The target is a plastid lipid-associated protein/fibrillin conserved domain-containing protein from Rhodosorus marinus: MEGAFINPVWVTGLKDESSFVERSCRRVIMNASKAKRSSMLKEKVLVSLKGLEKGYGSVVVTDDQDDIIDDLVCDLEDENPEPSAEDSSFMVGRWKLLFTSSSLTRFQKGISGIHSLLPVGKSMDLEQVIEPEDFRSYLVEKVSYFGGALKGDALIDGRYKWLSSNRLSWMPDVLNLWFLRFQAESGWKALGAFRSLEVTYLDYELKIERGEVGQIYIWKRIE

The starting design is a 65-residue minibinder: SDEEFEDAGGRVLLGAPDMPDETKQLVRLMLRGDPEERLRTAEEMERAIQAGRSVEEVIEEFRRR

Here is the predicted structure of the unmutated complex.
């Protein structure tokens, strides 16, 4: 319980006796109010990302836009319905990156380095898959060349572990680029952003993580 | 720490056997040369494919370079 106390005096319609019935109605009303506020704040965040979510690696974001998004994210984080991401089944699934403020992740070479190896391509999406068993997590950078004539995934296999109830560490192992396979190494700068992330908001549809200096990652569930 | 994403081609461990042969040939041609040559090759391939040439025609032309 967040320590907030809801005044039960205004709960109406329940009446003949039982303080148990009145307290149950208060809890239902409180949960509905929190869910409504959380849903409203989530919508504000998603609206603020319009036009930016297609630019995983290409959209320039101004300082003012970063500040607006950070303020909205902070408001949403205060309404986090899952106090322990480690214990939440919502972590498992497939997530699409909608937004990041991390310069290590954003833009220049993607997270796999494929554009330094095979230039003139585009990163279409970054996805994260978190599996329930064996502590496996994959990053998938979807790329396209020549207007779609050549498509592929840069798949970065790895493992995660919980450092705390909300802090996740991910260690890469193998990088796959079509028919090429590389040993992923822990010192890769672009992958370093994912070594320690704190889950600051989690519901079934949306996950927000922050890096060590407050960089934001906003993920939307797609499976 | 390893900052060598750009040098990854020299550490190929395994192939992806289910990739179409045409795609493999194209990627091998794109990997030839130093970084400046790869950029020029990719730009030329992009222009050729956008102009309507087939991937097979592009592969054949660039194989001879």
């Amino acid at each position: 319980m967040e320590g907030a106390f809801i005044n039960p005096v205004w709960v109406t319609g329940l009446k003949d006796e039982s303080s148990f019935v009145e307290r149950s109605c208060r809890r239902v009303i409180m949960n509905a109010s929190k869910a409504k506020r959380s849903s409203m704040l989530k919508e504000k965040v998603l609206v603020s990302l319009k036009g930016l979510e297609k630019g995983y690696g290409s959209v320039v974001v101004t300082d003012d836009q970063d500040d607006i998004i950070d303020d909205l994210v902070c408001d949403l984080e205060d309404e986090n319905p899952e106090p322990s991401a480690e214990d939440s089944s919502f972590m498992v699934g497939r997530w699409k990156l909608l937004f990041t403020s991390s310069s290590l992740t954003r833009f220049q070479k993607g997270i796999s380095g494929i554009h330094s190896l095979l230039p003139v391509g585009k990163s279409m999406d970054l996805e994260q898959v978190i599996e329930p068993e064996d502590f496996r997590s994959y990053l998938v950078e979807k790329v396209s060349y020549f207007g779609g004539a050549l498509k592929g995934d840069a798949l970065i296999d790895g493992r995660y572990k919980w450092l705390s109830s909300n802090r996740l560490s991910w260690m890469p192992d193998v990088l796959n680029l079509w028919f090429l396979r590389f040993q992923a190494e822990s010192g890769w700068k672009a992958l370093g952003a994912f070594r320690s992330l704190e889950v600051t908001y989690l519901d079934y549809e949306l996950k927000i993580e922050r890096g060590e200096v407050g960089q934001i990652y906003i993920w939307k569930r797609i499976e | 720490s390893d900052e060598e994403f750009e040098d990854a081609g020299g550490r190929v461990l395994l192939g992806a056997p289910d990739m179409p042969d045409e795609t493999k040939q194209l990627v091998r041609l794109m990997l030839r040369g130093d970084p400046e040559e790869r950029l020029r090759t990719a730009e030329e391939m992009e222009r050729a494919i956008q102009a309507g040439r087939s991937v097979e025609e592009v592969i054949e032309e660039f194989r001879r370079r």

The site is largely hydrophobic. The binder's second and third helices lie against the target's Leu117, Leu118, Pro119, Val120 and Phe146. Its short strand pairs with the target backbone at Arg181, and neighbouring binder segments reach Phe179, Phe182 and Trp188. Below, residues numbered above 100 are the target's and the rest are the binder's. All structures and binding outcomes here come from computation, and none has been measured.

The first mutant changes methionine 30 to tyrosine in the second helix, where the methionine rests against Leu118, Tyr145 and Phe146. The predicted effect is negative. No reliable bound arrangement emerges, but a rigid ring with a polar hydroxyl may suit this greasy spot less well than a flexible methionine. The starting design remains the running best.

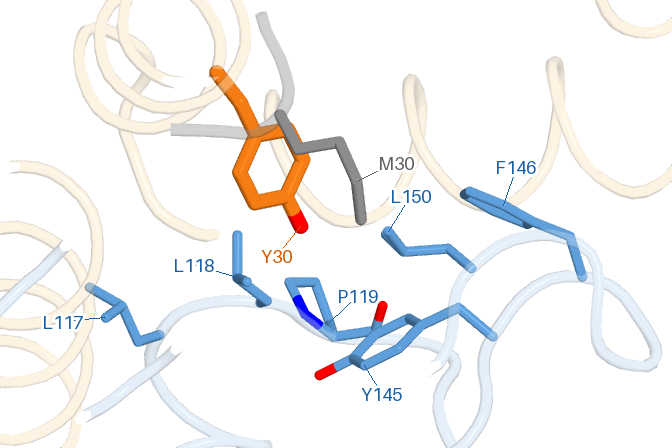
Methionine 30 (gray) to tyrosine (orange), overlaid on the earlier pose, with target residues including Leu118, Tyr145 and Phe146 in blue. Only one of the repeated predictions is pictured each time, with dashes for its possible hydrogen bonds; only those that persist from model to model count as bonds in the text.

Next comes glutamate 46 to leucine, in the third helix. The glutamate lies against Val120 and Phe146. This mutant is expected to be a weaker binder and is set aside. Its placement is uncertain, so contacts cannot explain the result. Hydrophobic neighbours evidently do not guarantee that a hydrophobic replacement will help.

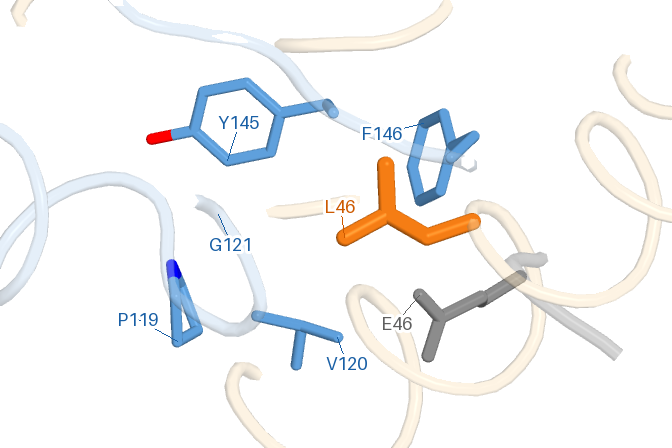
Glutamate 46 to leucine, overlaid on the earlier pose near Val120 and Phe146.

In the binder's strand, where the existing side chain touches Leu180, a mutant changes valine 12 to phenylalanine. It comes out behind in the prediction and is dropped. The model cannot place it with confidence. Possibly the ring is too bulky, or the strand benefits from valine's preference for an extended backbone.

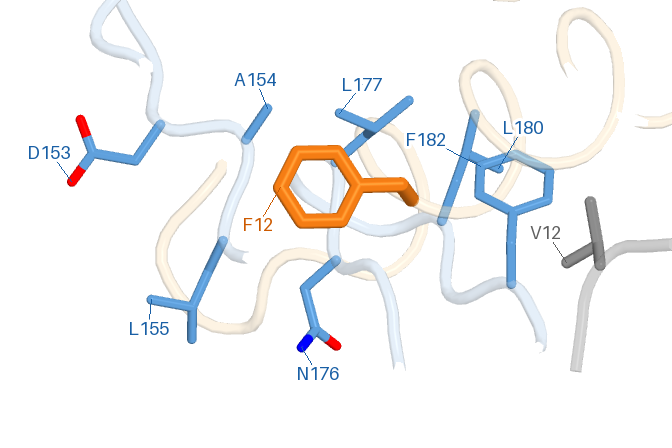
Valine 12 to phenylalanine, overlaid on the earlier pose near Leu180 and Phe182.

Three changes now arrive together: glycine 9 to proline in a loop, glutamate 22 to proline in the second helix, and alanine 42 to glycine in the third. Gly9 and Glu22 have no consistent target contact, while Ala42 sits against Pro119 and Val120. The result is a predicted gain, and all three enter the running best. Pro9 nestles against Gly113, Ile114, Phe182 and Trp188, Pro22 stays clear of the target, and Gly42 only grazes Val120 and Phe146. Met30 picks up Leu150, while Val12 leaves Leu180 and Glu46 leaves Val120. Proline could both stiffen the loop and offer a nonpolar surface to the aromatic rings, though no single change can be credited.

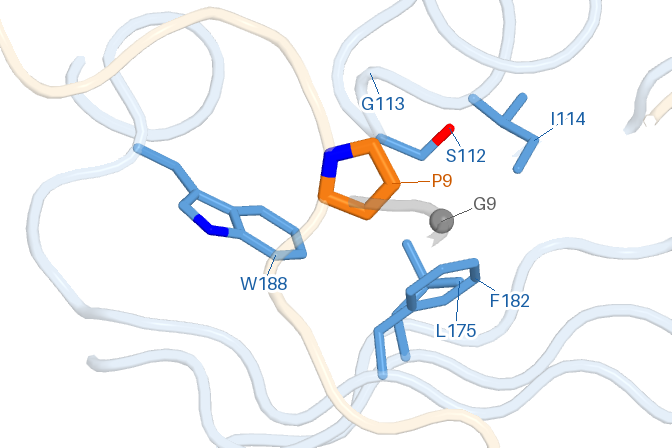
Glycine 9 to proline, with the old binder overlaid on the new pose near Gly113, Ile114, Phe182 and Trp188.

The following mutant changes leucine 31 to phenylalanine, at a second-helix position touching Leu117 and Leu118. It is predicted to impair binding severely and is not kept. There is no dependable pose to inspect, but a broad, flat ring may fit poorly against these target leucines.

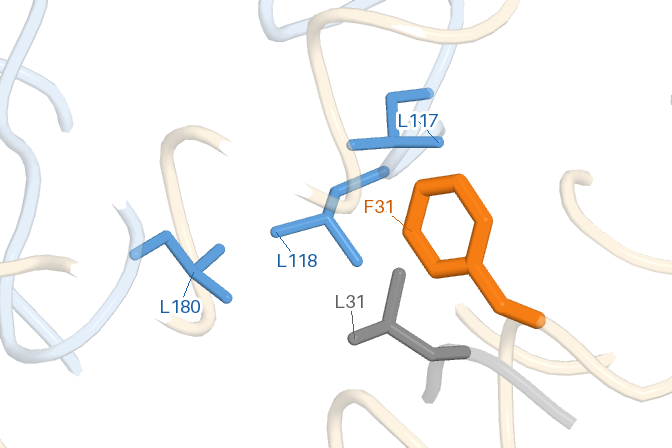
Leucine 31 to phenylalanine, overlaid on the earlier pose beside Leu117, Leu118 and Leu180.

Isoleucine 49 to valine trims one carbon from a third-helix side chain that leans on Phe146. The predicted loss is large, so Ile49 stays. The binder no longer settles convincingly on the target. Valine may be too short to cover Phe146, or may support the helix less well.

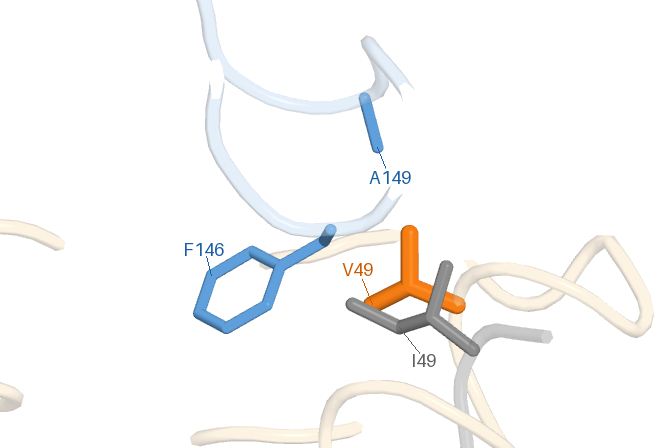
Isoleucine 49 to valine, overlaid on the earlier pose near Phe146 and Ala149.

Another mutant changes alanine 8 to asparagine, in the loop where the alanine just brushes Gly113, Ser116 and Trp188. Predicted binding is about the same, and the running best stands. The pose shifts, Asn8 finds no lasting partner, and Pro9 loses Gly113. The alanine's light contacts probably contribute little.

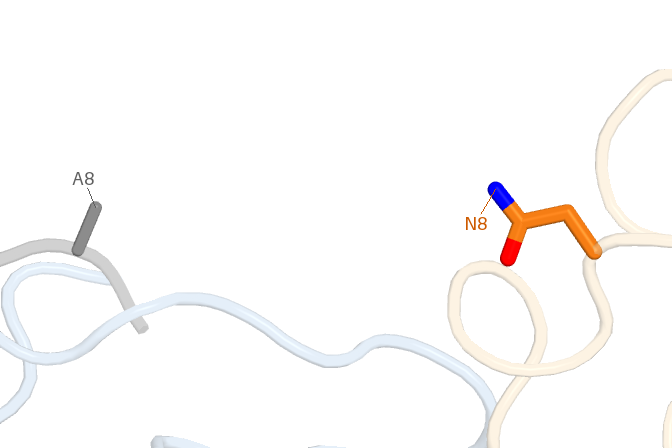
Alanine 8 to asparagine, with the old binder overlaid on the new pose and no target residue near enough to draw.

Back in the second helix, the change is lysine 24 to alanine. The lysine lies against Phe179. This mutant comes out far ahead in the prediction and becomes the running best. Ala24 still touches Phe179, and Val27 now reaches Leu150. A small, helix-favouring residue plausibly lets the helix seat more snugly, without a long, charged chain to accommodate beside the aromatic ring.

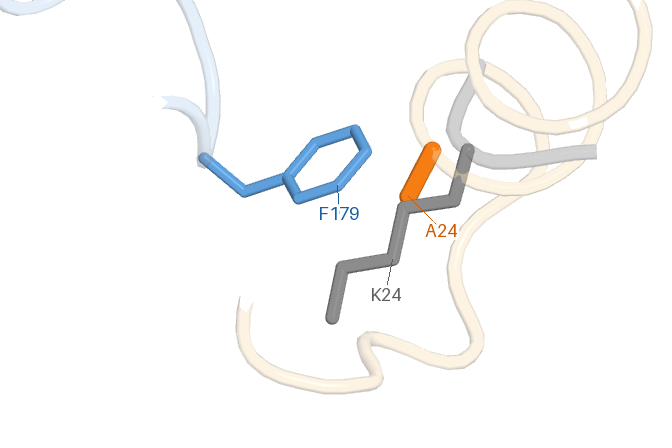
Lysine 24 to alanine beside Phe179.

One position earlier, threonine 23 to isoleucine replaces a residue touching Leu150 and Trp178. The predicted effect is negative, and the threonine is retained. Ile23 keeps Leu150 but loses Trp178, and Val27 loses Leu150, although Arg11 gains a salt bridge with Glu185. The larger side chain may nudge the helix out of its close fit.

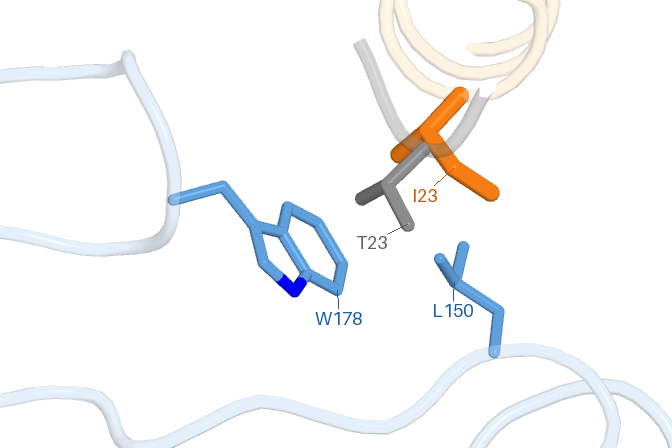
Threonine 23 to isoleucine near Leu150 and Trp178.

Glutamate 43 to serine alters a third-helix residue that only skims Val120. The mutant is expected to be a weaker binder and is discarded. Ser43 skims Val120 too, and the losses appear far away: Val12 and Gly15 lose backbone hydrogen bonds to Gln183 and Arg181, and Leu14 leaves Phe182. Local contacts do not explain this, though serine's lower helix propensity could play a part.

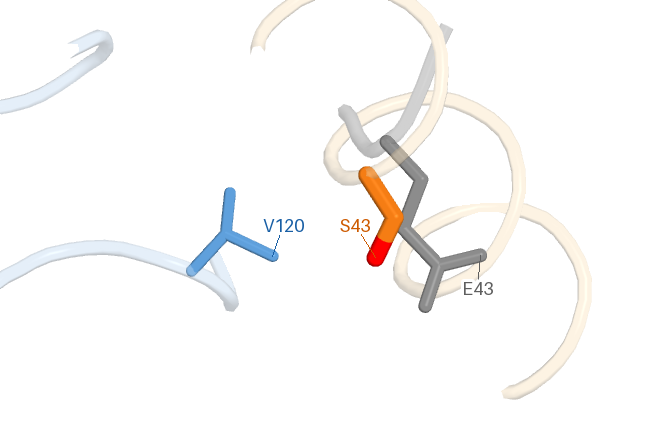
Glutamate 43 to serine near Val120.

The next mutant combines alanine 8 to leucine, proline 17 to leucine and glutamate 46 to leucine. Loop residue Ala8 lightly touches Gly113 and Ser116, loop residue Pro17 rests on Phe179, and Glu46 rests on Phe146. Together they bring a large predicted loss, and none is kept. No trustworthy pose results. Leu46 was unfavourable alone in the starting design, making it a suspect, but either loop change could contribute.

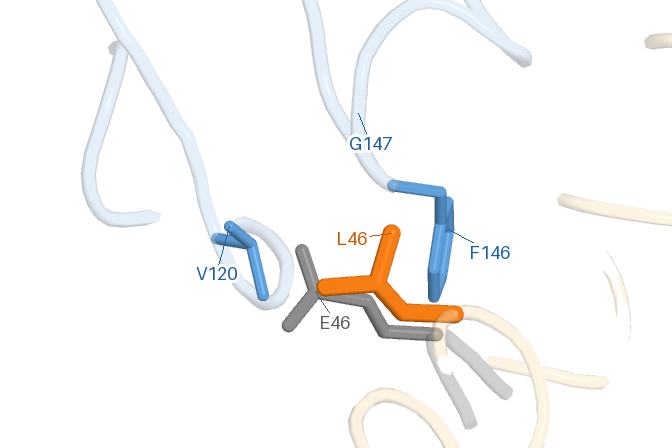
Glutamate 46 to leucine near Val120, Phe146 and Gly147.

Another combination is alanine 8 to serine, leucine 26 to arginine and glutamate 46 to lysine. Ala8 and Glu46 have the contacts just described, and Leu26, in the second helix, meets Leu150. This set is predicted to impair binding greatly and is left behind. The binding arrangement is unresolved. A charge against Leu150 could be costly, as could reversing the charge at position 46, but their effects cannot be separated.

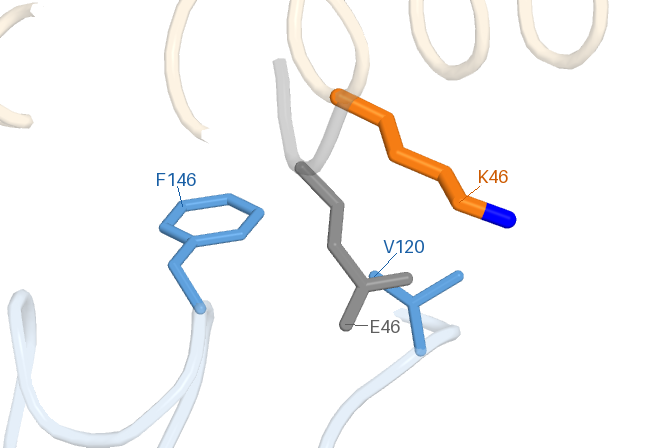
Glutamate 46 to lysine, overlaid on the earlier pose near Val120 and Phe146.

Aspartate 7 to asparagine is then paired with leucine 31 to phenylalanine. Asp7, in the first helix, grazes Gly113, Ser116 and Trp188, while Leu31 now touches Leu117, Leu118 and Leu180. The pair comes out far behind in the prediction, leaving the running best unchanged. Asn7 has no stable contact. Phe31 keeps the leucine's partners and adds Phe182, but Val12 and Leu14 lose backbone hydrogen bonds to Gln183 and Arg181, and Leu14 leaves Phe182. The ring may crowd the strand, in keeping with its earlier result alone, while Asn7's share is unknown.

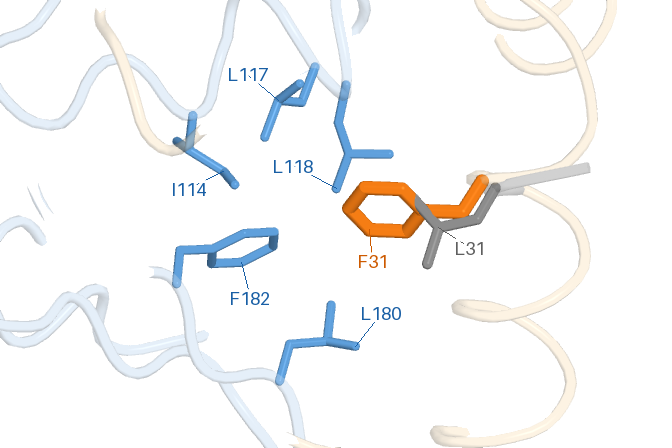
Leucine 31 to phenylalanine among Ile114, Leu117, Leu118, Leu180 and Phe182.

Proline 17 to lysine changes a loop residue lying against Phe179. The predicted effect is neutral, and the proline stays. Lys17 forms a backbone hydrogen bond with Phe179 in place of the ring contact, and Leu31 loses Leu180. Unlike proline, lysine has a backbone NH to donate, and the new bond may roughly offset the lost packing.

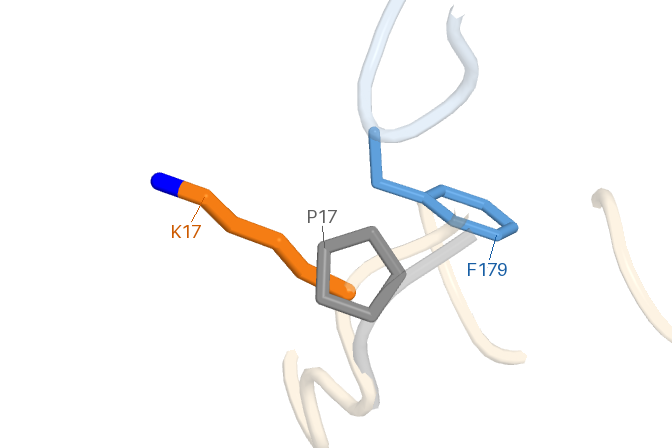
Proline 17 to lysine beside Phe179.

A further mutant joins leucine 13 to alanine with glycine 42 to alanine, restoring the starting residue there. Leu13, in the strand, touches Phe182, and Gly42 has only faint contact with Val120 and Phe146. The pair is predicted to improve binding, and both changes join the running best. Ala13 makes a backbone hydrogen bond with Arg181, and Ala42 sits against Pro119 and Val120. Pro9 and Glu46 regain Trp188 and Val120 respectively, while Val12 loses its bond to Gln183 and Leu14 leaves Arg181 and Phe182. The restored methyl group may fill a gap and steady the helix, or the strand may settle better, but neither change is tested alone.

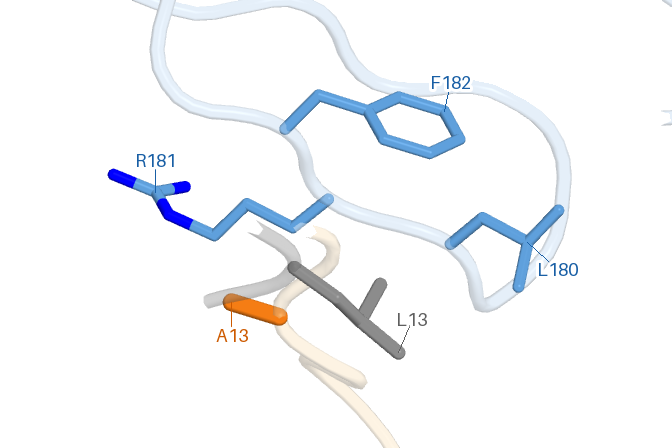
Leucine 13 to alanine near Leu180, Arg181 and Phe182.

On this background, a mutant changes leucine 31 to phenylalanine, with the leucine touching Leu117 and Leu118. It is expected to be a much weaker binder and is not adopted. Phe31 keeps both contacts and adds Leu180, while Pro9 loses Trp188. All the mutants carrying this ring fare poorly, suggesting that its extra reach disturbs the surrounding fit.

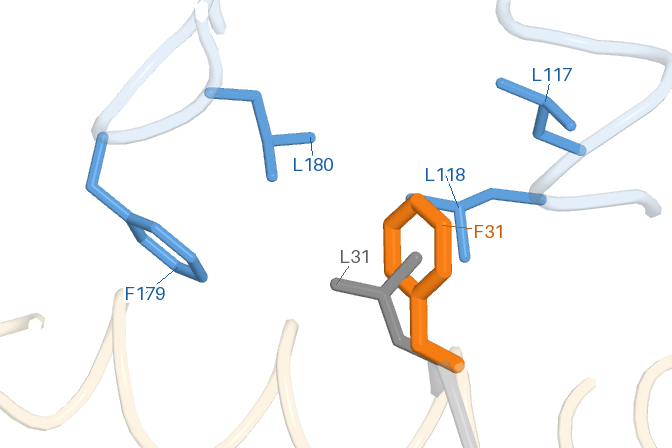
Leucine 31 to phenylalanine near Leu117, Leu118, Phe179 and Leu180.

The best design overall carries glycine 9 to proline, leucine 13 to alanine, glutamate 22 to proline and lysine 24 to alanine. It has a confidently modelled interface and is expected to be a much stronger binder than the start.

Its sequence is: SDEEFEDAPGRVALGAPDMPDPTAQLVRLMLRGDPEERLRTAEEMERAIQAGRSVEEVIEEFRRR

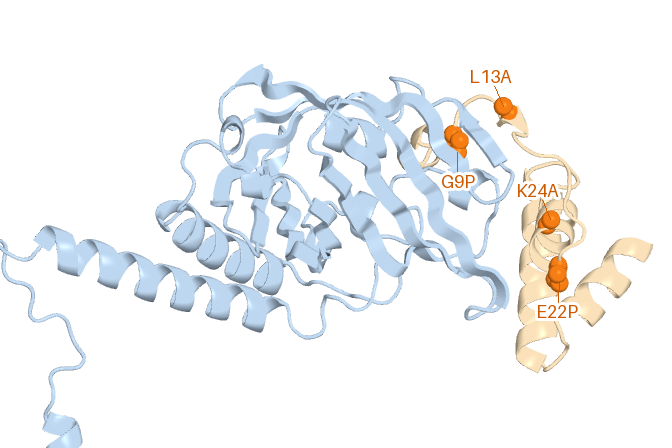
The final complex, with the target pale blue, the binder pale orange and side chains that differ from the start as orange spheres.

For this target, the predictions favour closely fitted, mostly nonpolar side chains. At the centre, they favour flexible Met30 against Leu118, Tyr145, Phe146 and Leu150, aliphatic Leu31 against Leu117 and Leu118, and the full length of Ile49 against Phe146. Leu26 and Val27 cover Leu150. Small residues suit the close approaches: Ala24 at Phe179, the clearest single predicted gain, and Thr23 at Leu150 and Trp178. The best design also places Ala42 at Pro119 and Val120, and Pro9 at Phe182 and Trp188, though both were tested only in combinations.

Polar contacts complete the modelled interface. Ala13 and Gly15 pair with the backbone of Arg181 and Phe179, Arg38 bonds to the backbone of Leu117, and Glu4 forms a salt bridge with Lys109. The predictions favour keeping glutamate at 43 and 46, and tolerate asparagine at 8 or lysine at 17. They argue against aromatic rings at 12, 30 and especially 31, against isoleucine at 23, and against shortening Ile49.